# A nanobody at the helical face of a phosphoesterase

The target is a phosphoesterase from Halanaerobiales, or possibly one domain of it.

Target sequence: MKIGVISDTHLPGVGRKLPKKLLEELRKVDLIVHAGDLTEEKYLNCLKSLNEVKAVAGNRDSFPLQEKLNEQLSFEIANKKISVIHGHQFGGRNVLQSLNYSFPESDVIIFGHTHRPVNEELGGKLFFNPGSPTDKRLEKNHTFGIIDIGDKVNGEIKILEEGS

Starting nanobody: EVQLVESGGGLVQAGGSLRLSCVASGIVDGLEYMAWYRQPPGNERDWVATIFPDSTRYADSVKGRFTVSRDNAKNTLYLQMNSLEPEDTATYYCWDLYRDIWGQGTLVTVSS

Folding the sequences together gives this model.
């Protein structure tokens, strides 16, 4: 089962649009997970038009979205427990330890906030931040994620085209 | 510059049918990724249906009643709405997902 993972899309923004390649990839997965900071409800609706969506609220999301979305989610795929949280709650220091403490029973922890890709396995858990497809900040590339869940869990950070 | 214009809205009795049209004007290379949304009075816009180059998706609330289709020769997107219910009352918008362009909307009112 494939999860398309995105975060920190920060739309609308000057010169920002969801890339066509991202739309093509996201409609083909089994589930879309957005780890927060969309930031407007119309962009959540855009994702829902592509596929099934699970989303959490980020610190920059609009008030209607923050009322609509939970700050965290947990669910199961193929007997793997997946937890999603934006991550702004932890103050930016030693985030992986904070996530591990907050979700001790999870096999996969998906987060965002930093705009920095993370694909790390620690203590039998996958810690995954897809980066941002639209707002890379200081990162070299715009990115999104694919997590393949079956008997094993494999995460991949996918690079979108550089520049523009 | 691409513009989208919806039409075909109006007043209809519950159980009735309407067909909405969304016509694209300007320089258009085709309508590959298109969606219908609706905004009930006093509520947020809700997704209704999406058409891709090779498939369609529908919100659960409209499955089996609504059909989205496309005529690329006319640069037109359609929404066939059957078995209409009062809860379908809304302003309906078409959206070009790739170009991020919305139409101005067409009002559908379903009376009981």
């Amino acid at each position: 089962m494939k999860i398309g993972v995105i975060s920190d899309t920060h739309l609308p923004g000057v010169g920002r649009k969801l890339p066509k390649k991202l739309l093509e990839e996201l409609r083909k997965v089994d589930l879309i997970v957005h780890a927060g900071d969309l930031t407007e409800e119309k962009y959540l609706n855009c994702l829902k038009s592509l596929n099934e969506v699970k989303a959490v609220a980020g610190n920059r999301d609009s008030f209607p979205l923050q009322e609509k979305l939970n700050e965290q989610l947990s669910f199961e795929i193929a007997n793997k427990k997946i937890s999603v949280i934006h991550g702004h709650q932890f103050g930016g220091r030693n985030v992986l330890q904070s996530l591990n403490y907050s979700f001790p029973e999870s096999d996969v922890i998906i987060f965002g906030h930093t705009h920095r890709p993370v694909n790390e396995e620690l203590g039998g858990k996958l810690f995954f931040n897809p980066g941002s497809p639209t707002d890379k900040r200081l990162e070299k590339n715009h990115t999104f994620g694919i997590i393949d869940i079956g008997d094993k869990v494999n995460g991949e950070i996918k690079i979108l085209e550089e520049g523009s | 510059e691409v513009q989208l214009v919806e039409s075909g809205g109006g007043l209809v009795q519950a159980g009735g049918s309407l067909r909405l049209s969304c016509v694209a004007s300007g320089i258009v290379d085709g309508l590959e990724y298109m969606a219908w949304y609706r905004q009930p009075p006093g509520n947020e816009r809700d997704w209704v249906a999406t058409i891709f180059p090779d498939s369609t998706r529908y919100a659960d609330s409209v499955k089996g009643r609504f059909t989205v289709s496309r005529d690329n020769a006319k640069n037109t997107l359609y929404l066939q709405m059957n078995s209409l219910e009062p809860e379908d009352t809304a302003t309906y918008y078409c959206w070009d997902l790739y170009r991020d362009i919305w139409g101005q909307g067409t009002l559908v009112t379903v009376s009981s």

The target's site is mostly helical. Uncharged residues, including Leu23, Asn45, Cys46, Ser49 and Leu50, lie among charged ones such as Lys17, Lys20, Glu24, Arg27 and Lys42. The nanobody meets it with all three CDR loops and part of its framework. Numbering runs sequentially along each chain and follows no antibody scheme.

All structures and outcomes here are computational predictions, and none has been measured in a laboratory. Each mutant is made from, and compared with, the best design so far, called the reference.

## 1. D54E

Predicted affinity falls with D54E, and the starting design remains the reference. Asp54 in CDR2 forms a salt bridge with the target's Arg27. Glutamate keeps the charge and adds a methylene, which may spoil the geometry, but the mutant cannot be placed reliably enough to tell.

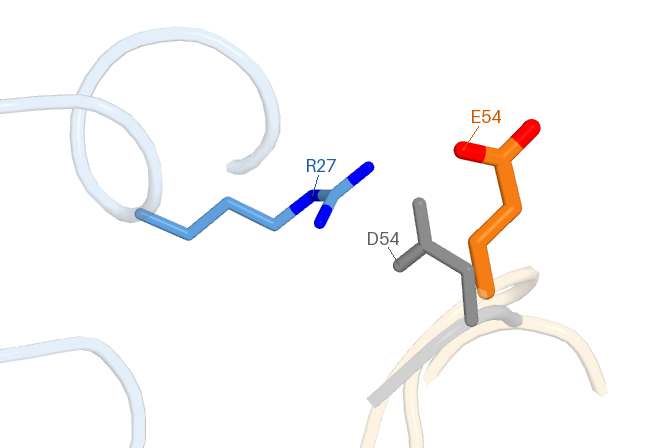
D54E beside the target's Arg27, with the old side chain in gray, the new one in orange and the target in blue. Each close-up shows one of several predicted models, with close polar atoms joined by dashes; only those that persist from model to model count as bonds in the text.

## 2. L97I and R99G

The CDR3 pair L97I and R99G scores above the reference and replaces it. Residue 97 only grazes the target in either form, while residue 99 gives up a backbone hydrogen bond to the target's Lys17. Nearby, the binder's Trp95 and Tyr98 gain packing against Asn45 and Leu23, respectively. The loop may settle better, though neither mutation can be credited alone.

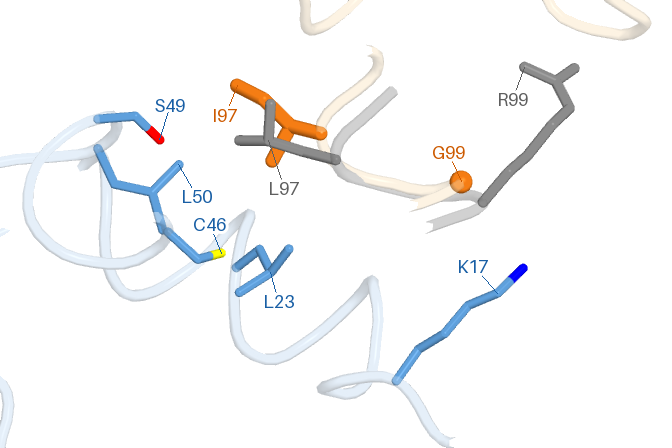
L97I and R99G with the target's Lys17, Leu23, Cys46, Ser49 and Leu50.

## 3. Y33P

In CDR1, Y33P is predicted to diminish binding and is dropped. Tyr33 lies against the target's Arg27 and hydrogen-bonds to it, whereas proline makes no lasting contact. The binder's Asp100 also loses its salt bridge to Lys42. Some new packing elsewhere apparently fails to compensate in this background.

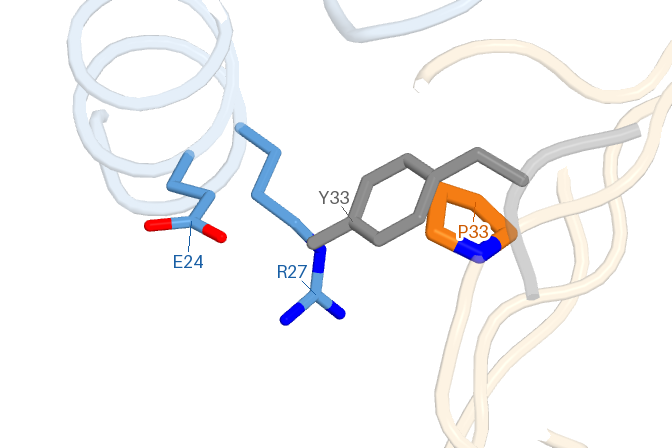
Y33P near the target's Glu24 and Arg27.

## 4. F52L, D54W and Y98F

Together, F52L, D54W and Y98F score far below the reference, which stands. In the reference, Phe52 of CDR2 rests on the target's Arg27 and Leu50, Asp54 pairs with Arg27, and Tyr98 lies against Lys20 and Leu23. The mutations remove a ring, a charge and a hydroxyl from these positions, but without a dependable pose the cause stays unresolved.

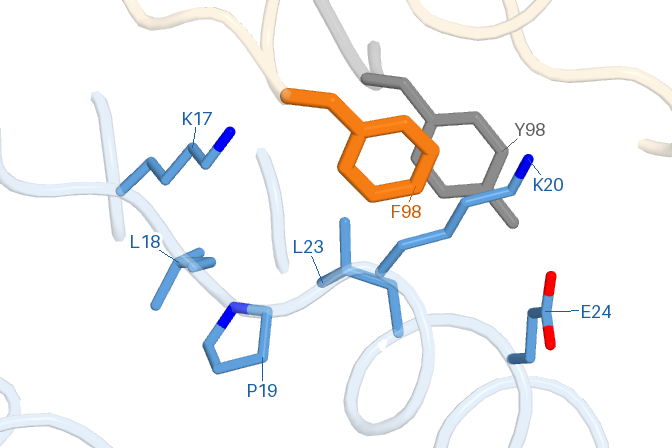
Y98F among target residues including Lys20, Leu23 and Glu24.

## 5. W95Y

Predicted affinity rises with W95Y, which is carried forward. Trp95 in CDR3 contacts the target's Asn45 and Cys46, and tyrosine keeps only Cys46. The target's Ser49, however, gains a hydrogen bond with framework Tyr37 and packing from Ile97. A smaller aromatic ring plausibly lets these neighbors approach more closely.

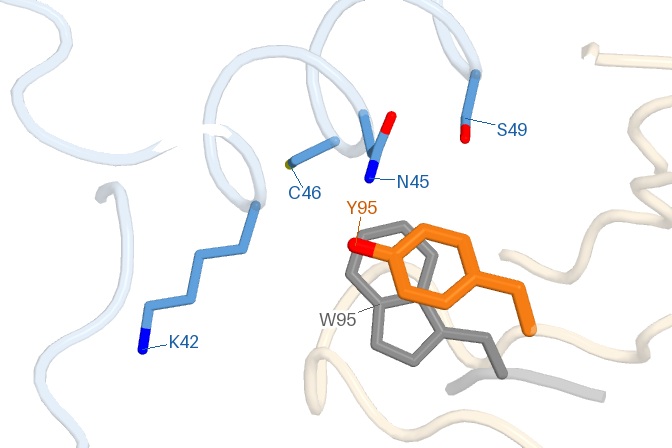
W95Y with the target's Lys42, Asn45, Cys46 and Ser49.

## 6. Y33M, F52L and Y98I

The mutant bearing Y33M, F52L and Y98I is inferior by the score and is set aside. Met33 reaches the target's Glu24 as well as Arg27, and Ile98 preserves the contact with Lys20. Leu52, though, only skims Arg27 and Leu50, and the binder's Tyr37 trades its hydrogen bond to Ser49 for packing. Losing the broad face of Phe52 is one possible cause.

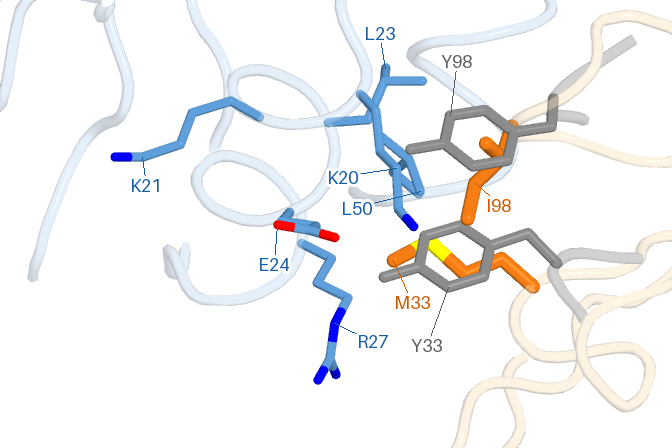
Y33M and Y98I facing target residues including Lys20, Glu24 and Arg27.

## 7. G30S, Y33P and G99R

Combining G30S, Y33P and G99R is predicted to boost binding, and all three enter the reference. The new residues do little directly: Ser30 in CDR1 has no stable contact, Pro33 loosens the packing on the target's Arg27, and Arg99 merely brushes Lys17. The binder's Glu32 gains a salt bridge to Lys20, which may help. Y33P scored lower alone in an earlier reference, so its effect may depend on context or be outweighed by its companions.

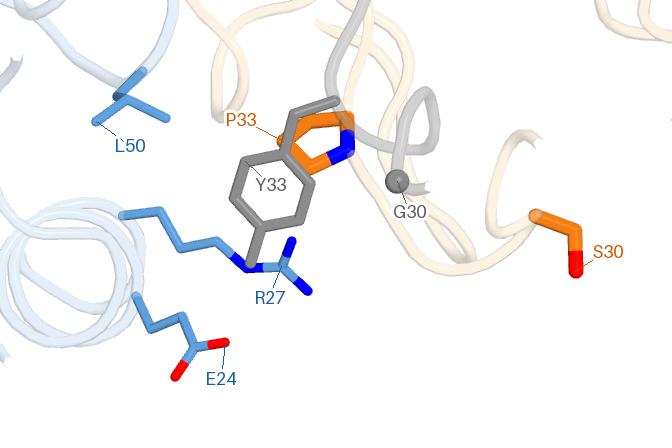
Y33P and G30S with the target's Glu24, Arg27 and Leu50.

## 8. I97S

I97S is superior by the score and becomes the reference. Ile97 in CDR3 sits against the target's Ser49 and Leu50, whereas serine hydrogen-bonds to Ser49. Elsewhere in the binder, Tyr37 bonds to the Ser49 backbone, Tyr95 settles against Ser49, and Pro33 meets Leu50, although Arg57 loses its backbone bonds to Lys48 and Ser49. A small polar side chain seems to suit the target's hydroxyl while leaving room around it.

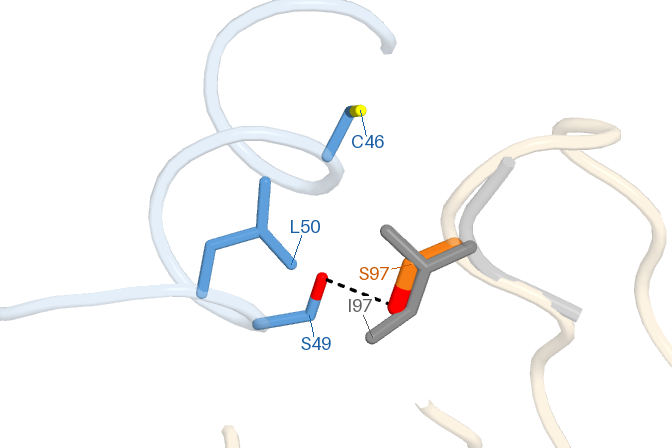
I97S beside the target's Cys46, Ser49 and Leu50.

## 9. Y98D

With Y98D, predicted affinity falls sharply, so tyrosine stays. Tyr98 spans the target's Lys20, Leu23 and Glu24 and hydrogen-bonds to Arg27. Aspartate pairs instead with Lys17, and the bridge from the binder's Glu32 to Lys20 disappears. New ion pairs at exposed positions appear to be a poor exchange for the ring's broad coverage.

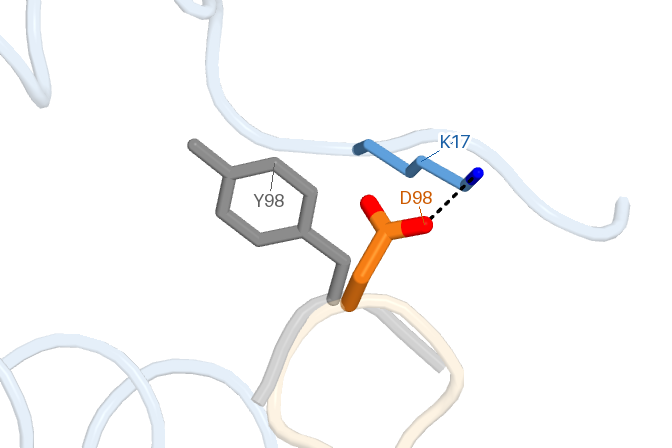
Y98D and the target's Lys17, with the old binder laid onto the new pose.

## 10. P53E

The CDR2 mutation P53E scores far below the reference and is not kept. Proline hardly reaches the target's Arg27. Glutamate forms a salt bridge with it but also approaches the like charge of Glu24, and the binder's Tyr37 loses its hold on Ser49. Repulsion and the disturbed framework contact probably outweigh the new bridge.

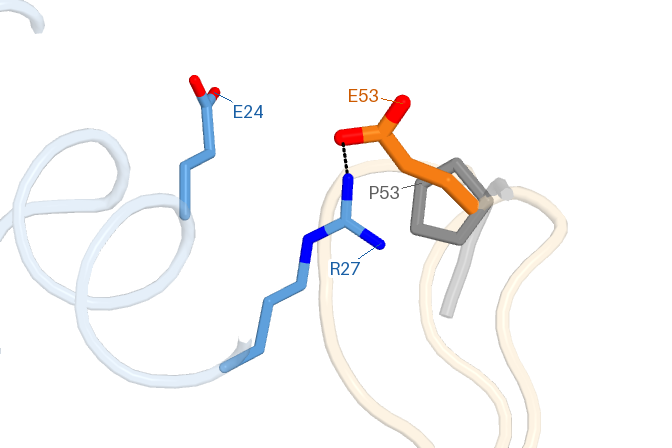
P53E with the target's Glu24 and Arg27, the old binder overlaid on the new pose.

## 11. P33N and Y95L

P33N with Y95L is predicted to diminish binding greatly, leaving the reference unchanged. There, Pro33 touches the target's Leu50 and Tyr95 covers Cys46 and Ser49. A polar amide and a branched aliphatic chain may fit these surfaces less well than the rings, but the mutant's pose is too uncertain to show it.

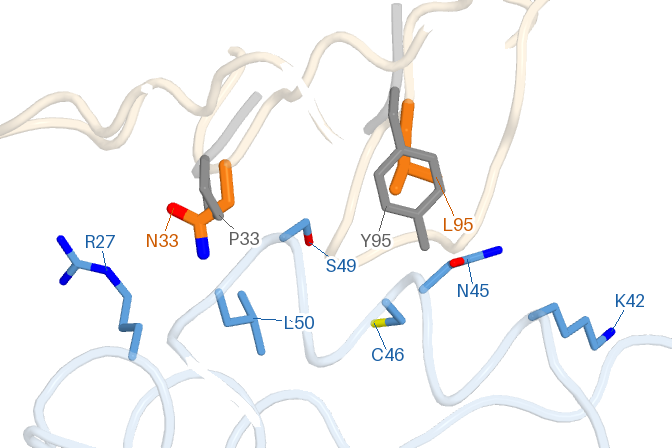
Y95L and P33N with target residues including Cys46, Ser49 and Leu50.

## 12. A35H and D100E

A35H and D100E yield a mutant that is far inferior by the score and is discarded. Ala35 in CDR1 lies just within reach of the target's Ser49, and Asp100 in CDR3 pairs with Lys42. Histidine could crowd the interface, or glutamate could misplace the charge; no trustworthy pose emerges to decide.

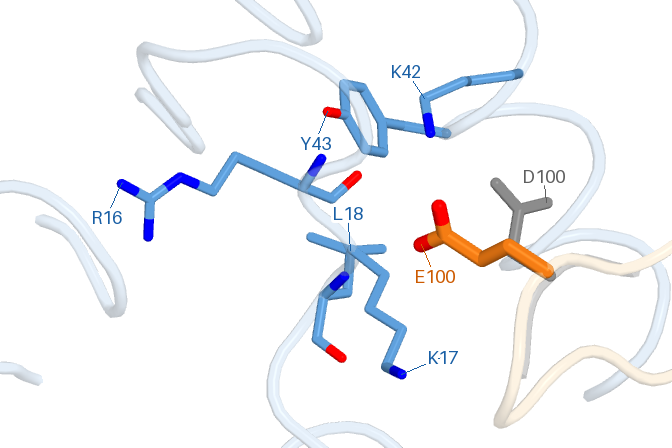
D100E near the target's Lys17, Lys42 and Tyr43, with the mutant laid onto the earlier design's pose.

## 13. S97G and D100F

Predicted affinity falls steeply with S97G and D100F, and neither is retained. Glycine cannot supply the side-chain hydrogen bond to the target's Ser49. Phe100 lies against Lys17, Lys42 and Tyr43 but forfeits the salt bridge, and the binder's Tyr37 also loses contacts with Ser49. The added packing seemingly cannot replace these polar pairings.

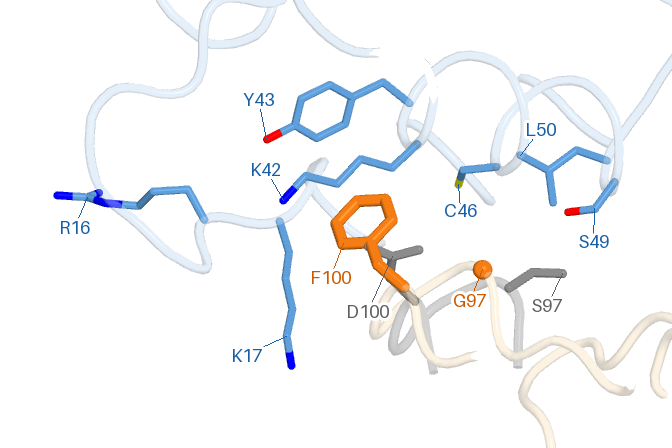
D100F and S97G with target residues including Lys17, Lys42, Tyr43 and Ser49.

## 14. R57I and R99H

The double mutant R57I and R99H scores far below the reference, so both arginines stay. Arg57 in CDR2 bonds to the backbone of the target's Leu50 and rests on Asn51. The mutant docks differently, with Ile57 on Leu23 and Glu24, and His99 lacks even arginine's light contact with Lys17. Arg57 may help set the orientation, though its role is not isolated.

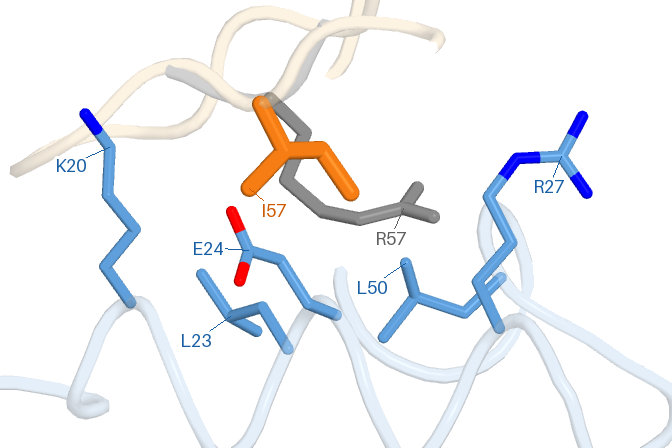
R57I with target residues including Leu23, Glu24 and Leu50, the old binder laid onto the new pose.

## 15. P33F and S97L

P33F and S97L are together predicted to diminish binding severely and are left behind. Residue 33 moves from the target's Leu50 to Leu23 and Glu24, while Leu97 replaces the hydrogen bond to Ser49 with packing on Ser49 and Leu50. The binder's Tyr37 loses contacts with Ser49, and Tyr95 with Cys46, suggesting that the extra bulk holds them away.

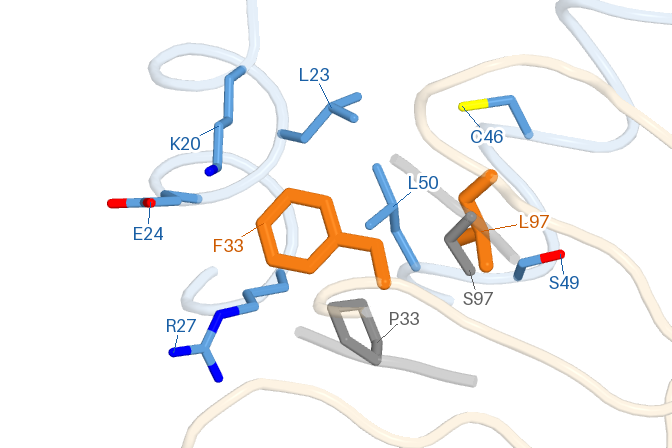
S97L and P33F with target residues including Leu23, Glu24, Ser49 and Leu50.

## 16. F52I and Y98D

F52I combined with Y98D is far inferior by the score, and the reference holds. Both mutations remove rings that engage the target's Arg27, with Phe52 also covering Leu50 and Tyr98 covering Lys20, Leu23 and Glu24. The mutant has no reliable pose. Y98D alone already brings a large fall, so the cost of F52I is unknown.

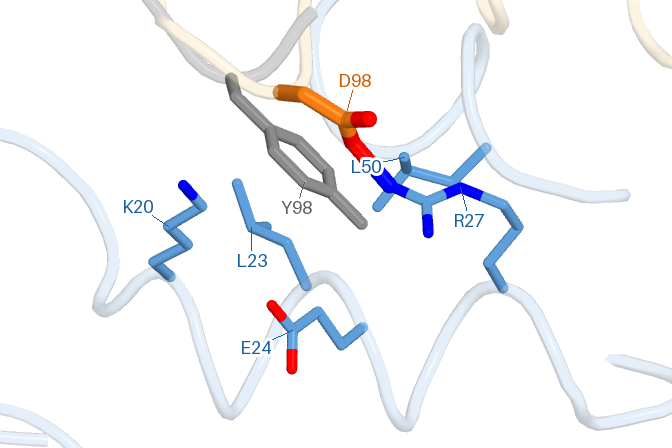
Y98D with the target's Lys20, Leu23, Glu24, Arg27 and Leu50.

## What the predictions favor

The best design is mutant 8, which scores far above the start. It carries G30S, Y33P, W95Y and L97S, with position 99 back at arginine, and its interface is predicted with confidence.

Final nanobody: EVQLVESGGGLVQAGGSLRLSCVASGIVDSLEPMAWYRQPPGNERDWVATIFPDSTRYADSVKGRFTVSRDNAKNTLYLQMNSLEPEDTATYYCYDSYRDIWGQGTLVTVSS

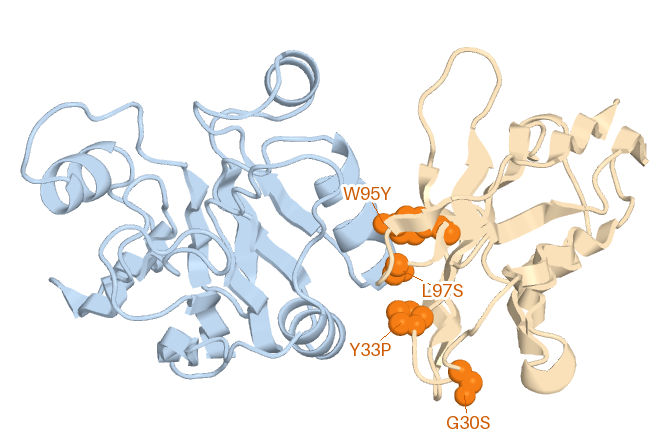
The final complex, with the target in pale blue, the binder in pale orange and the side chains that differ from the start as orange spheres.

The predictions favor a close fit around the target's Ser49. The binder provides it with a small hydrogen-bonding serine at 97, tyrosine in preference to tryptophan at 95, and Tyr37 and Thr50 bonding to the target's backbone. Beside this center, Tyr98 covers the stretch from Lys20 to Arg27, Phe52 lies on Arg27 and Leu50, and the compact Pro33 meets Leu50, although proline is favored only in combination. At the rim, the binder's acidic Glu32, Glu44 and Asp100 pair with Lys20, Lys68 and Lys42, respectively, while Arg57 bonds to the Leu50 backbone.

Among single mutations, the predictions disfavor aspartate at 98 and glutamate at 53 or 54, so a nearby positive charge is not reason enough to add or lengthen an acid. With less certainty, because the mutations come in groups, they also disfavor bulk at 35 and 97, aliphatic replacements for the rings at 52 and 95, and the loss of Arg57 or Asp100.